A single glutamate stands among four basic side chains on the surface that this binder is meant to cover, so the site attracts acids almost everywhere but can repel them at one spot. The target is a putative transcriptional regulator from the cyanobacterium Hyella patelloides, and the sequence shown may be only one domain of it.

Target sequence: MTRKFMNKRKELGLTQRQVAEAVGVTVQTVSNWETGLYNPKLTLEQVDKLCQVLQSDIKEVKEMFVS

The binder is a small helical protein of 82 residues.

Starting binder sequence: SDEFLEFLPDMAEDQAEEYLAVSSPKEKKNIVKNLAKQFIQLGATEEQVEIVTKKLSKKMGNSPEAKEFFRTFVRDFKELSQ

Here is the predicted structure of the unmutated complex.
């Protein structure tokens, strides 16, 4: 199990809701990402928004979702 | 694995905070049900659920709304684990 995504979010002081709103997904979707139970399926726009809100580049974001 | 005993409280706390933030009873019920499903899928035991709820109750306070979250979470977990 990896906690990289959850840890980055909390490090930045972001709630799951803030990330969800920034990316255009539900809070439940963000919660599911953090469990590691399934791989996210993101559009390029959503990946861009996720990089922005997490202040991270695409390589860093990809590493957060590698199990 | 015992390593997710540290992870489980963090998961539950995030969802408890969301539960308190939303006003819709339907959304509240969904938050609780989904968290219970996540705990089931992660292989949490009833004992681990009790540990998590006790730890979070100490941290989150005793409001009627917080108590309802924990009561329904434990109920939904037990119901789904059957």

The structures and binding changes described here are all computed by a model; none has been measured.

The glutamate is target Glu34, and the bases are target Arg3, Arg9, Lys10 and Arg17. Binder helix 1 lays Phe7, Asp10, Asp14 and Glu18 across this charged stretch, while helix 2 brings Asn34, Gln38 and Leu42 to a more polar edge that ends at target Leu37. Each design below changes the working design, which is the best one so far.

The first design combines Glu6 to Asn, Phe7 to Ile and Gln38 to Ala. Binder Glu6 only grazes target Arg3, Phe7 covers target Arg3, Met6 and Thr35, and Gln38 hydrogen-bonds to target Ser31 and Asn32. It seems that this variant is predicted to bind the target far less strongly than the working design, which stays as it is. The model finds no reliable placement for the new side chains. Alanine cannot replace the glutamine's hydrogen bonds, a likely part of the loss, though the three mutations cannot be separated.

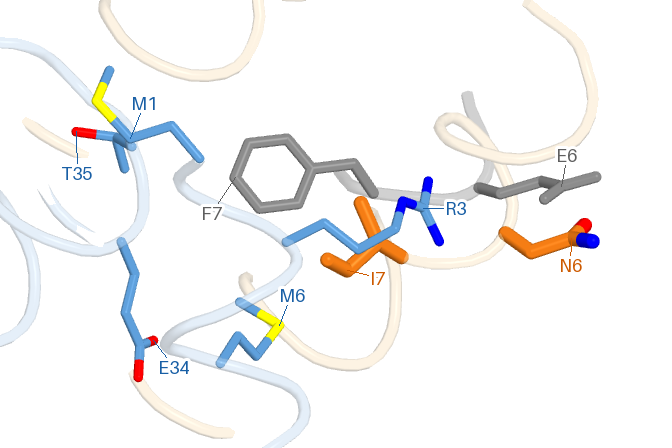
Binder Phe7 to Ile and Glu6 to Asn, with the old side chains in gray, the new ones in orange and target residues including Arg3, Met6 and Thr35 in blue. These views use one predicted model apiece and draw its polar contacts as dashes; the text follows the consensus of the predictions, so the two can differ.

The next design carries Asp10 to Glu, Asp14 to Pro and Glu18 to Met, all on helix 1. Asp10 pairs with target Arg3, Asp14 with target Arg9 and Lys10, and Glu18 with target Arg17. So, this variant versus the working design: it is predicted to bind far weaker, and it is dropped. Its contacts cannot be read with confidence. Two of the three mutations remove an acid that faces a base, which probably hurts, but the share of each is unknown.

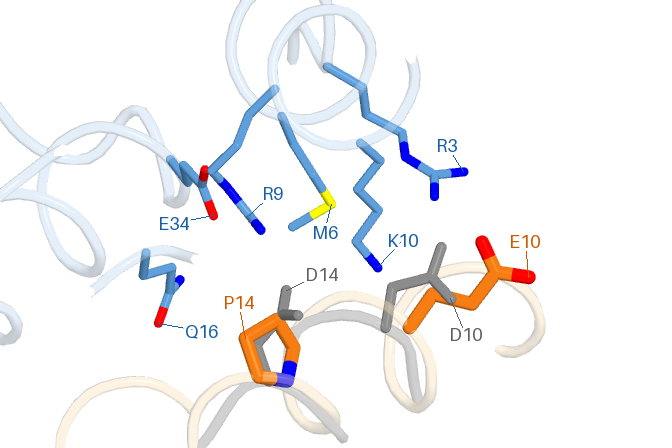
Binder Asp14 to Pro and Asp10 to Glu, laid onto the earlier pose near target Arg3, Arg9, Lys10 and Glu34.

Now Phe7 to Asp, Asp10 to Asn and Leu42 to Thr are made together. Phe7 and Asp10 have the roles already described, and Leu42, on helix 2, rests against target Leu37. Against the working design, this variant loses heavily on predicted affinity, so nothing carries forward. No dependable new contacts emerge. Swapping two greasy side chains for polar ones probably weakens the nonpolar part of the interface, although the trio hides which mutation matters most.

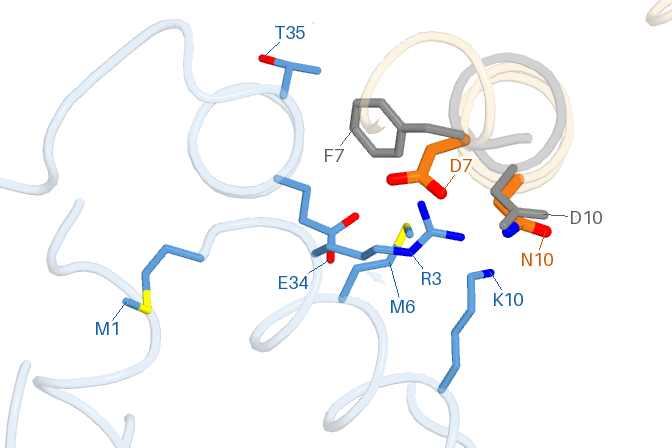
Binder Phe7 to Asp and Asp10 to Asn, beside target Arg3, Met6, Lys10, Glu34 and Thr35.

Glu18 to Asp is tested alone. The glutamate pairs with target Arg17 and also lies against target Val27. The mutation renders the binder less potent at binding the target, the model predicts, and the working design is unchanged. Aspartate keeps the salt bridge to Arg17 but loses Val27, probably because it is shorter. Elsewhere, binder Gln15 gains a hydrogen bond to target Ser31, and binder Phe4 leaves target Met1.

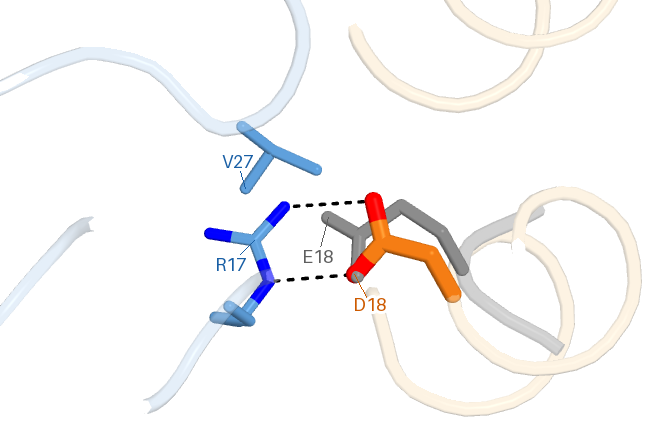
Binder Glu18 to Asp, facing target Arg17 and Val27.

Another trio follows: Glu6 to Tyr, Phe7 to Ile and Asp14 to Tyr. Asp14 matters in two ways, since it pairs with target Arg9 and Lys10 yet sits close to the like charge of target Glu34. Together these mutations severely compromise predicted affinity for the target, and the working design stands. The model cannot place the variant reliably. Tyrosine at 14 gives up the charge that held the two bases, a plausible cost, but the other two mutations may contribute as much.

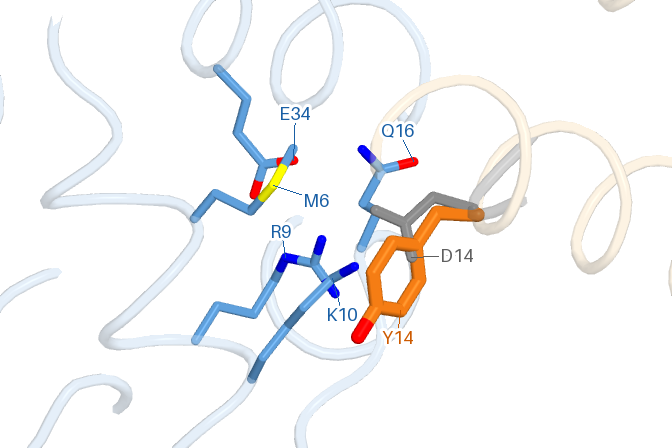
Binder Asp14 to Tyr, laid onto the earlier pose near target Arg9, Lys10, Gln16 and Glu34.

Ala21 to Tyr changes a position near the end of helix 1 where the alanine has no steady contact with the target. It seems that the Ala21 to Tyr variant is predicted to bind the target more strongly than the working design, and it becomes the new working design. The tyrosine now lies against target Arg17, and a broad aromatic ring beside an arginine is a likely source of the gain. Binder Phe7 also reaches target Glu34, while Phe4 loses target Met1.

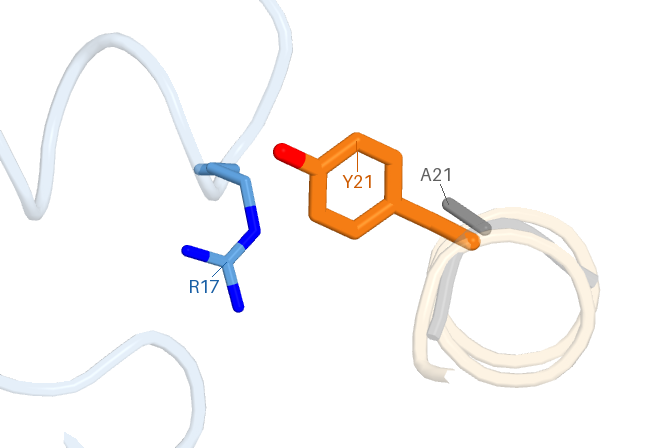
Binder Ala21 to Tyr, next to target Arg17.

With Tyr21 in place, Asp14 to Ser is tried alone, replacing the acid that pairs with target Arg9 and Lys10. So, the Asp14 to Ser variant versus the working design: the variant is predicted to bind weaker, and it is set aside. Serine hydrogen-bonds to target Arg9 and still touches target Gln16, while binder Glu13 picks up a salt bridge with Lys10. The lost charge at 14 probably outweighs these replacements in this setting.

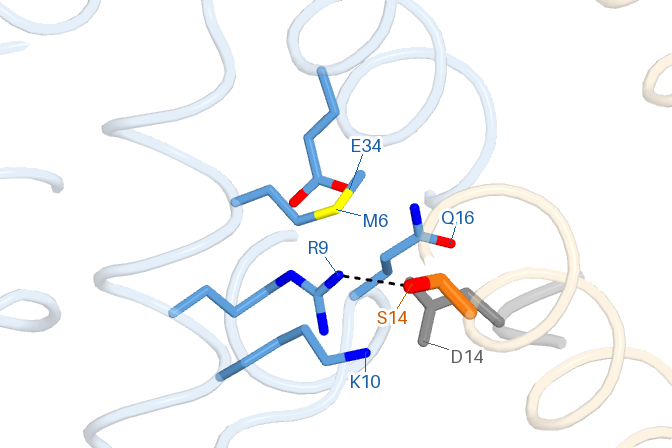
Binder Asp14 to Ser, among target Arg9, Lys10, Gln16 and Glu34.

The same Asp14 to Ser returns with Ile40 to Val and Phe73 to Leu, two positions that have no steady contact with the target. Against the working design, this variant ties on predicted affinity, so the working design is kept. Serine makes the same contacts as before, and binder Asp10 and Glu13 both pair with target Lys10. The contacts alone do not explain why this set holds level when the serine by itself does not.

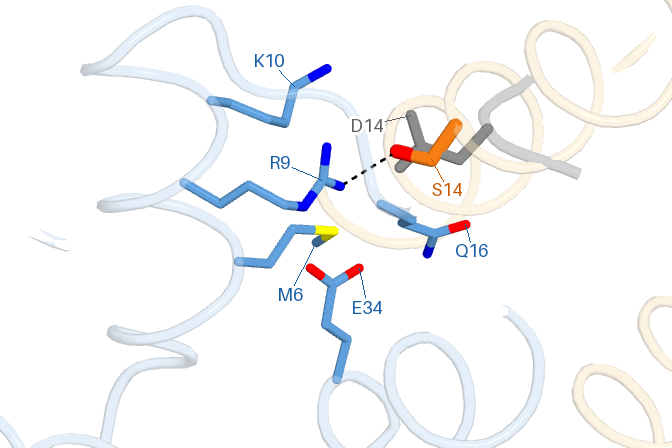
Binder Asp14 to Ser in the triple variant, near target Arg9, Lys10, Gln16 and Glu34.

Leu42 to Tyr is a single mutation on helix 2, where the leucine lies against target Leu37. It renders the binder far less potent at binding the target, by prediction, and is not kept. Tyrosine still touches Leu37, and binder Asp10 gains target Lys10, but Phe7 loses target Glu34. The larger, more polar side chain may simply fit this spot badly.

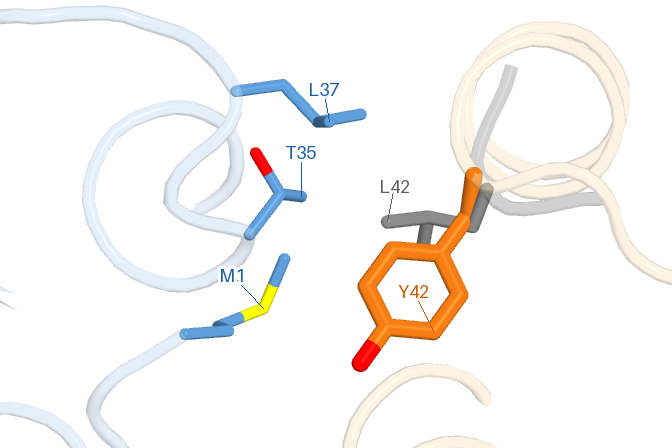
Binder Leu42 to Tyr, close to target Thr35 and Leu37.

Met11 to Leu comes with Val32 to Ala and Phe70 to Ile. Met11 touches target Thr35, while Val32 and Phe70 do not reach the target. The three mutations boost predicted affinity for the target, and all are carried forward. Leu11 keeps the Thr35 contact and the other two still touch nothing, so the contacts do not show where the gain comes from.

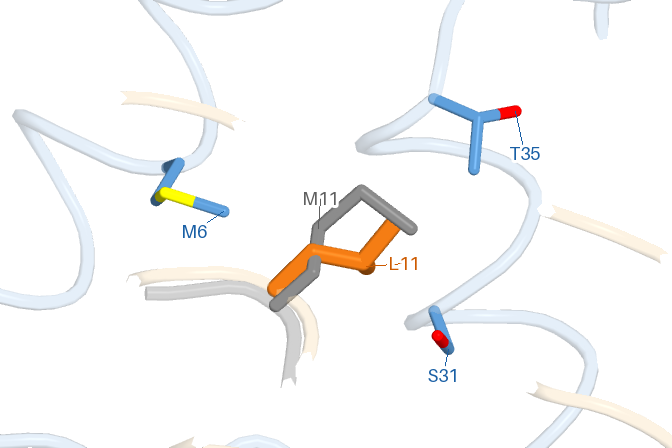
Binder Met11 to Leu, near target Met6, Ser31 and Thr35.

On this new background, Asp14 to Ser is combined with Phe4 to Tyr and Glu65 to Ala. Asp14 again holds target Arg9 and Lys10, and the other two positions have no steady target contact. It seems that this variant is predicted to bind the target more strongly than the working design, whose place it takes. Ser14 hydrogen-bonds to Arg9, Leu11 adds target Met6, and binder Gln41 hydrogen-bonds to target Tyr38, while Asp10 gives up target Arg3. Serine lost when tried alone, so its value seems to depend on its surroundings, and the credit stays shared.

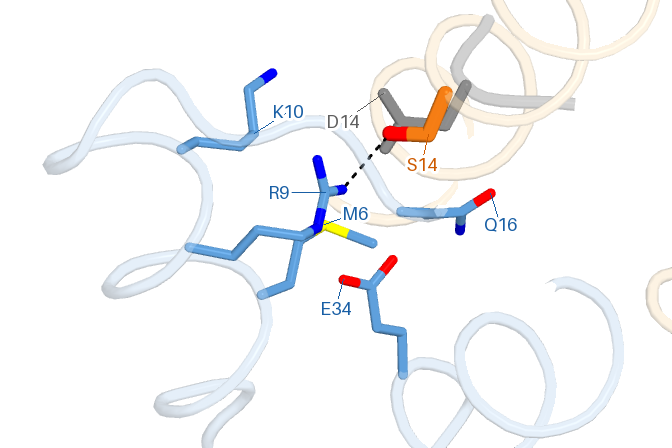
Binder Asp14 to Ser on the later background, with target Arg9, Lys10, Gln16 and Glu34.

Glu3 to Asp, Glu13 to Lys and Glu18 to Ser are made together. Glu3 barely reaches target Arg3, Glu13 pairs with target Lys10, and Glu18 pairs with target Arg17 and touches Val27. So, this variant versus the working design: it is predicted to bind far weaker, and the working design remains. No trustworthy pose is available. Lysine at 13 would set like charges against each other at Lys10, a probable penalty within a set that cannot be untangled.

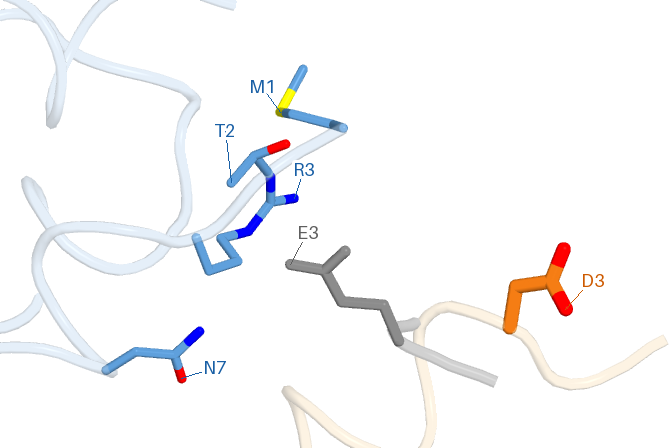
Binder Glu3 to Asp, laid onto the earlier pose near target Arg3 and Asn7.

Asn30 to Gln, Thr53 to Ala and Lys55 to Ala lie on helices 2 and 3, none in steady contact with the target. Against the working design, this variant ties on predicted affinity, and the mutations are not adopted. The new side chains do not reach the target either, which fits the lack of change.

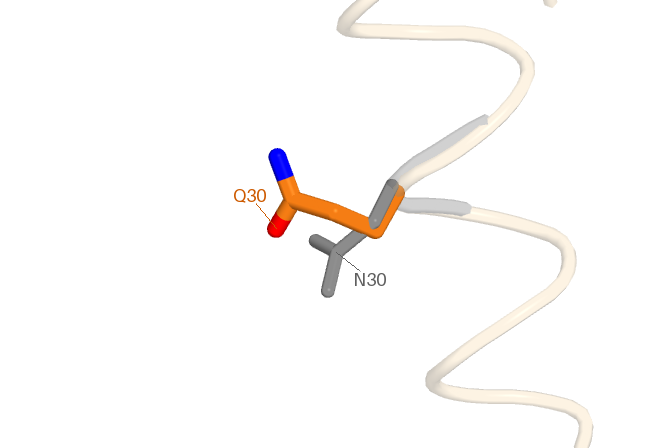
Binder Asn30 to Gln, with no target residue close enough to be drawn.

Asp10 to Gly, Val22 to Ile and Gln38 to His are next. Asp10 now pairs with target Lys10 and touches Met6, Val22 grazes target Arg17, and Gln38 hydrogen-bonds to target Ser31 and Asn32. The trio renders the binder far less potent at binding the target, the model predicts, and is rejected. Its new contacts are too uncertain to describe. Glycine has no side chain to meet Lys10, one likely loss among three mutations.

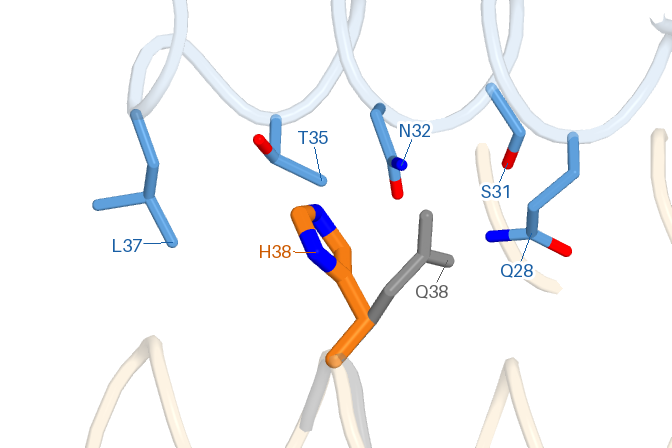
Binder Gln38 to His, laid onto the earlier pose near target Gln28, Ser31, Asn32 and Thr35.

Ser14 to Asp restores the original acid, alongside Gln15 to Arg and Glu17 to Gln. Ser14 hydrogen-bonds to target Arg9, Gln15 touches target Gln16 and Ser31, and Glu17 only brushes target Thr15. Together the mutations compromise predicted affinity for the target, so Ser14 stays. Asp14 recovers its salt bridges with Arg9 and Lys10 but again sits near Glu34; Arg15 and Gln17 keep the old contacts, and Leu11 loses Met6. Making positions 15 and 17 more positive may suit this basic surface poorly, though the effects are not isolated.

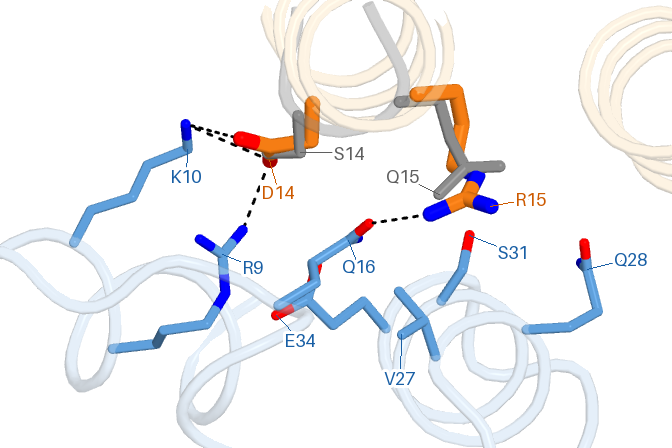
Binder Ser14 to Asp and Gln15 to Arg, near target Arg9, Lys10, Gln16, Ser31 and Glu34.

Glu3 to Thr, Ser14 to Ile and Leu42 to Ile form another set. Leu42 now rests on both target Thr35 and Leu37, while Ser14 holds target Arg9 and Gln16. It seems that this variant is predicted to bind the target far less strongly than the working design, which is retained. The model gives no firm view of the new contacts. Isoleucine at 14 cannot make the serine's hydrogen bond, a likely but unisolated cost.

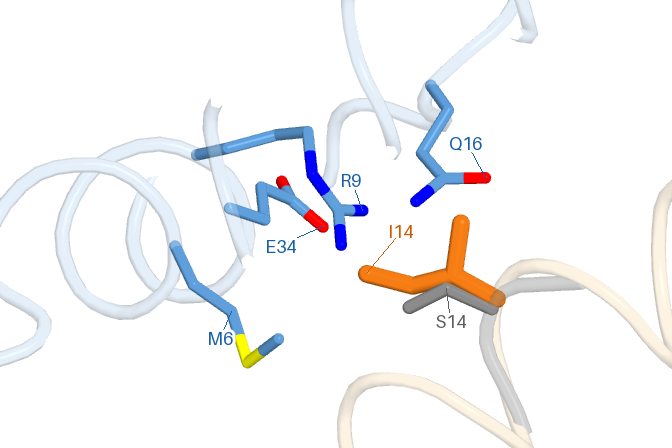
Binder Ser14 to Ile, laid onto the earlier pose near target Arg9, Gln16 and Glu34.

Phe7 to Asp, Asp10 to Glu and Tyr21 to Thr touch three contact positions at once. Phe7 covers target Arg3, Met6, Glu34 and Thr35, Asp10 pairs with target Lys10, and Tyr21 lies on target Arg17. So, this variant versus the working design: it is predicted to bind far weaker, and it goes no further. The new contacts remain unresolved. Aspartate at 7 would bring negative charge toward Glu34, a plausible problem, but the others may matter too.

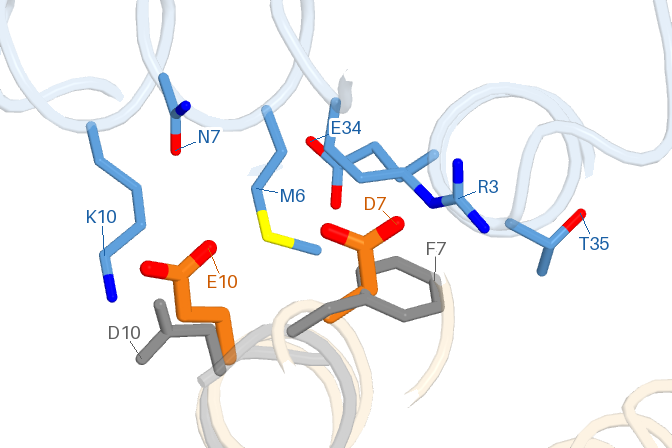
Binder Phe7 to Asp and Asp10 to Glu, laid onto the earlier pose near target Arg3, Met6, Lys10 and Glu34.

Finally, Glu17 to Gln stands alone; the glutamate makes only a marginal approach to target Thr15. Against the working design, the variant loses on predicted affinity, and Glu17 is kept. Glutamine approaches Thr15 just as marginally, so direct contact does not explain the drop. Losing a negative charge near a basic surface may.

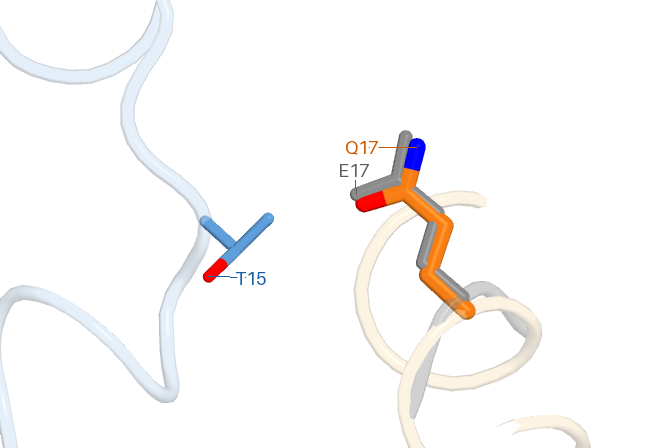
Binder Glu17 to Gln, beside target Thr15.

The best design is therefore the one that unites Tyr21, Leu11, Ala32 and Ile70 with Tyr4, Ser14 and Ala65. It is predicted to bind far more strongly than the starting binder.

Final binder sequence: SDEYLEFLPDLAESQAEEYLYVSSPKEKKNIAKNLAKQFIQLGATEEQVEIVTKKLSKKMGNSPAAKEFIRTFVRDFKELSQ

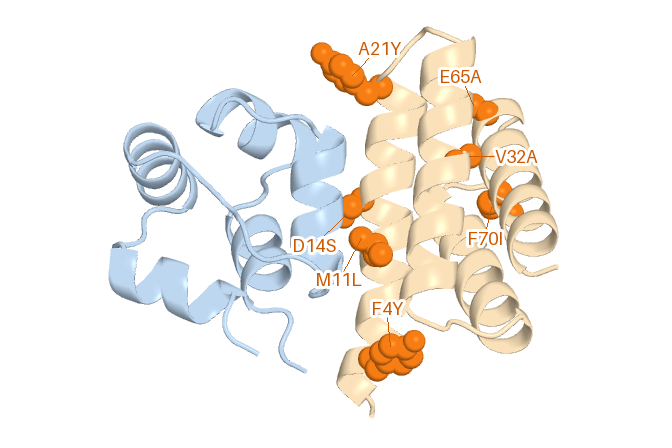
The whole final complex, with the target in pale blue, the binder in pale orange and the side chains that differ from the start as orange spheres.

The predictions favor a binder that lays an acidic helix across the target's basic patch. Glu18 is the clearest case: it pairs with target Arg17 and is long enough to touch Val27, and even aspartate falls short. Glu17 should also stay acidic, despite its scant contact. Asp10 and Glu13 both face target Lys10, and every set that alters either one fares far worse, although always with other mutations present.

Position 21 favors a broad aromatic side chain against Arg17. Phe7 appears to want its large nonpolar ring over target Met6 and Thr35, and Leu42 its compact greasy shape by Leu37; tyrosine at 42 is clearly disfavored, while the other replacements at these two positions were tried only in sets. Gln38 looks worth keeping for its hydrogen bonds to target Ser31 and Asn32, with the same caution.

Position 14 depends on context. Aspartate gains two bases but sits near Glu34, and serine pays off only in company. Proline, tyrosine and isoleucine appear only in sets that fare far worse. Above all, the predictions advise against giving up acids that face the basic patch, and against assuming that a preserved contact means preserved affinity.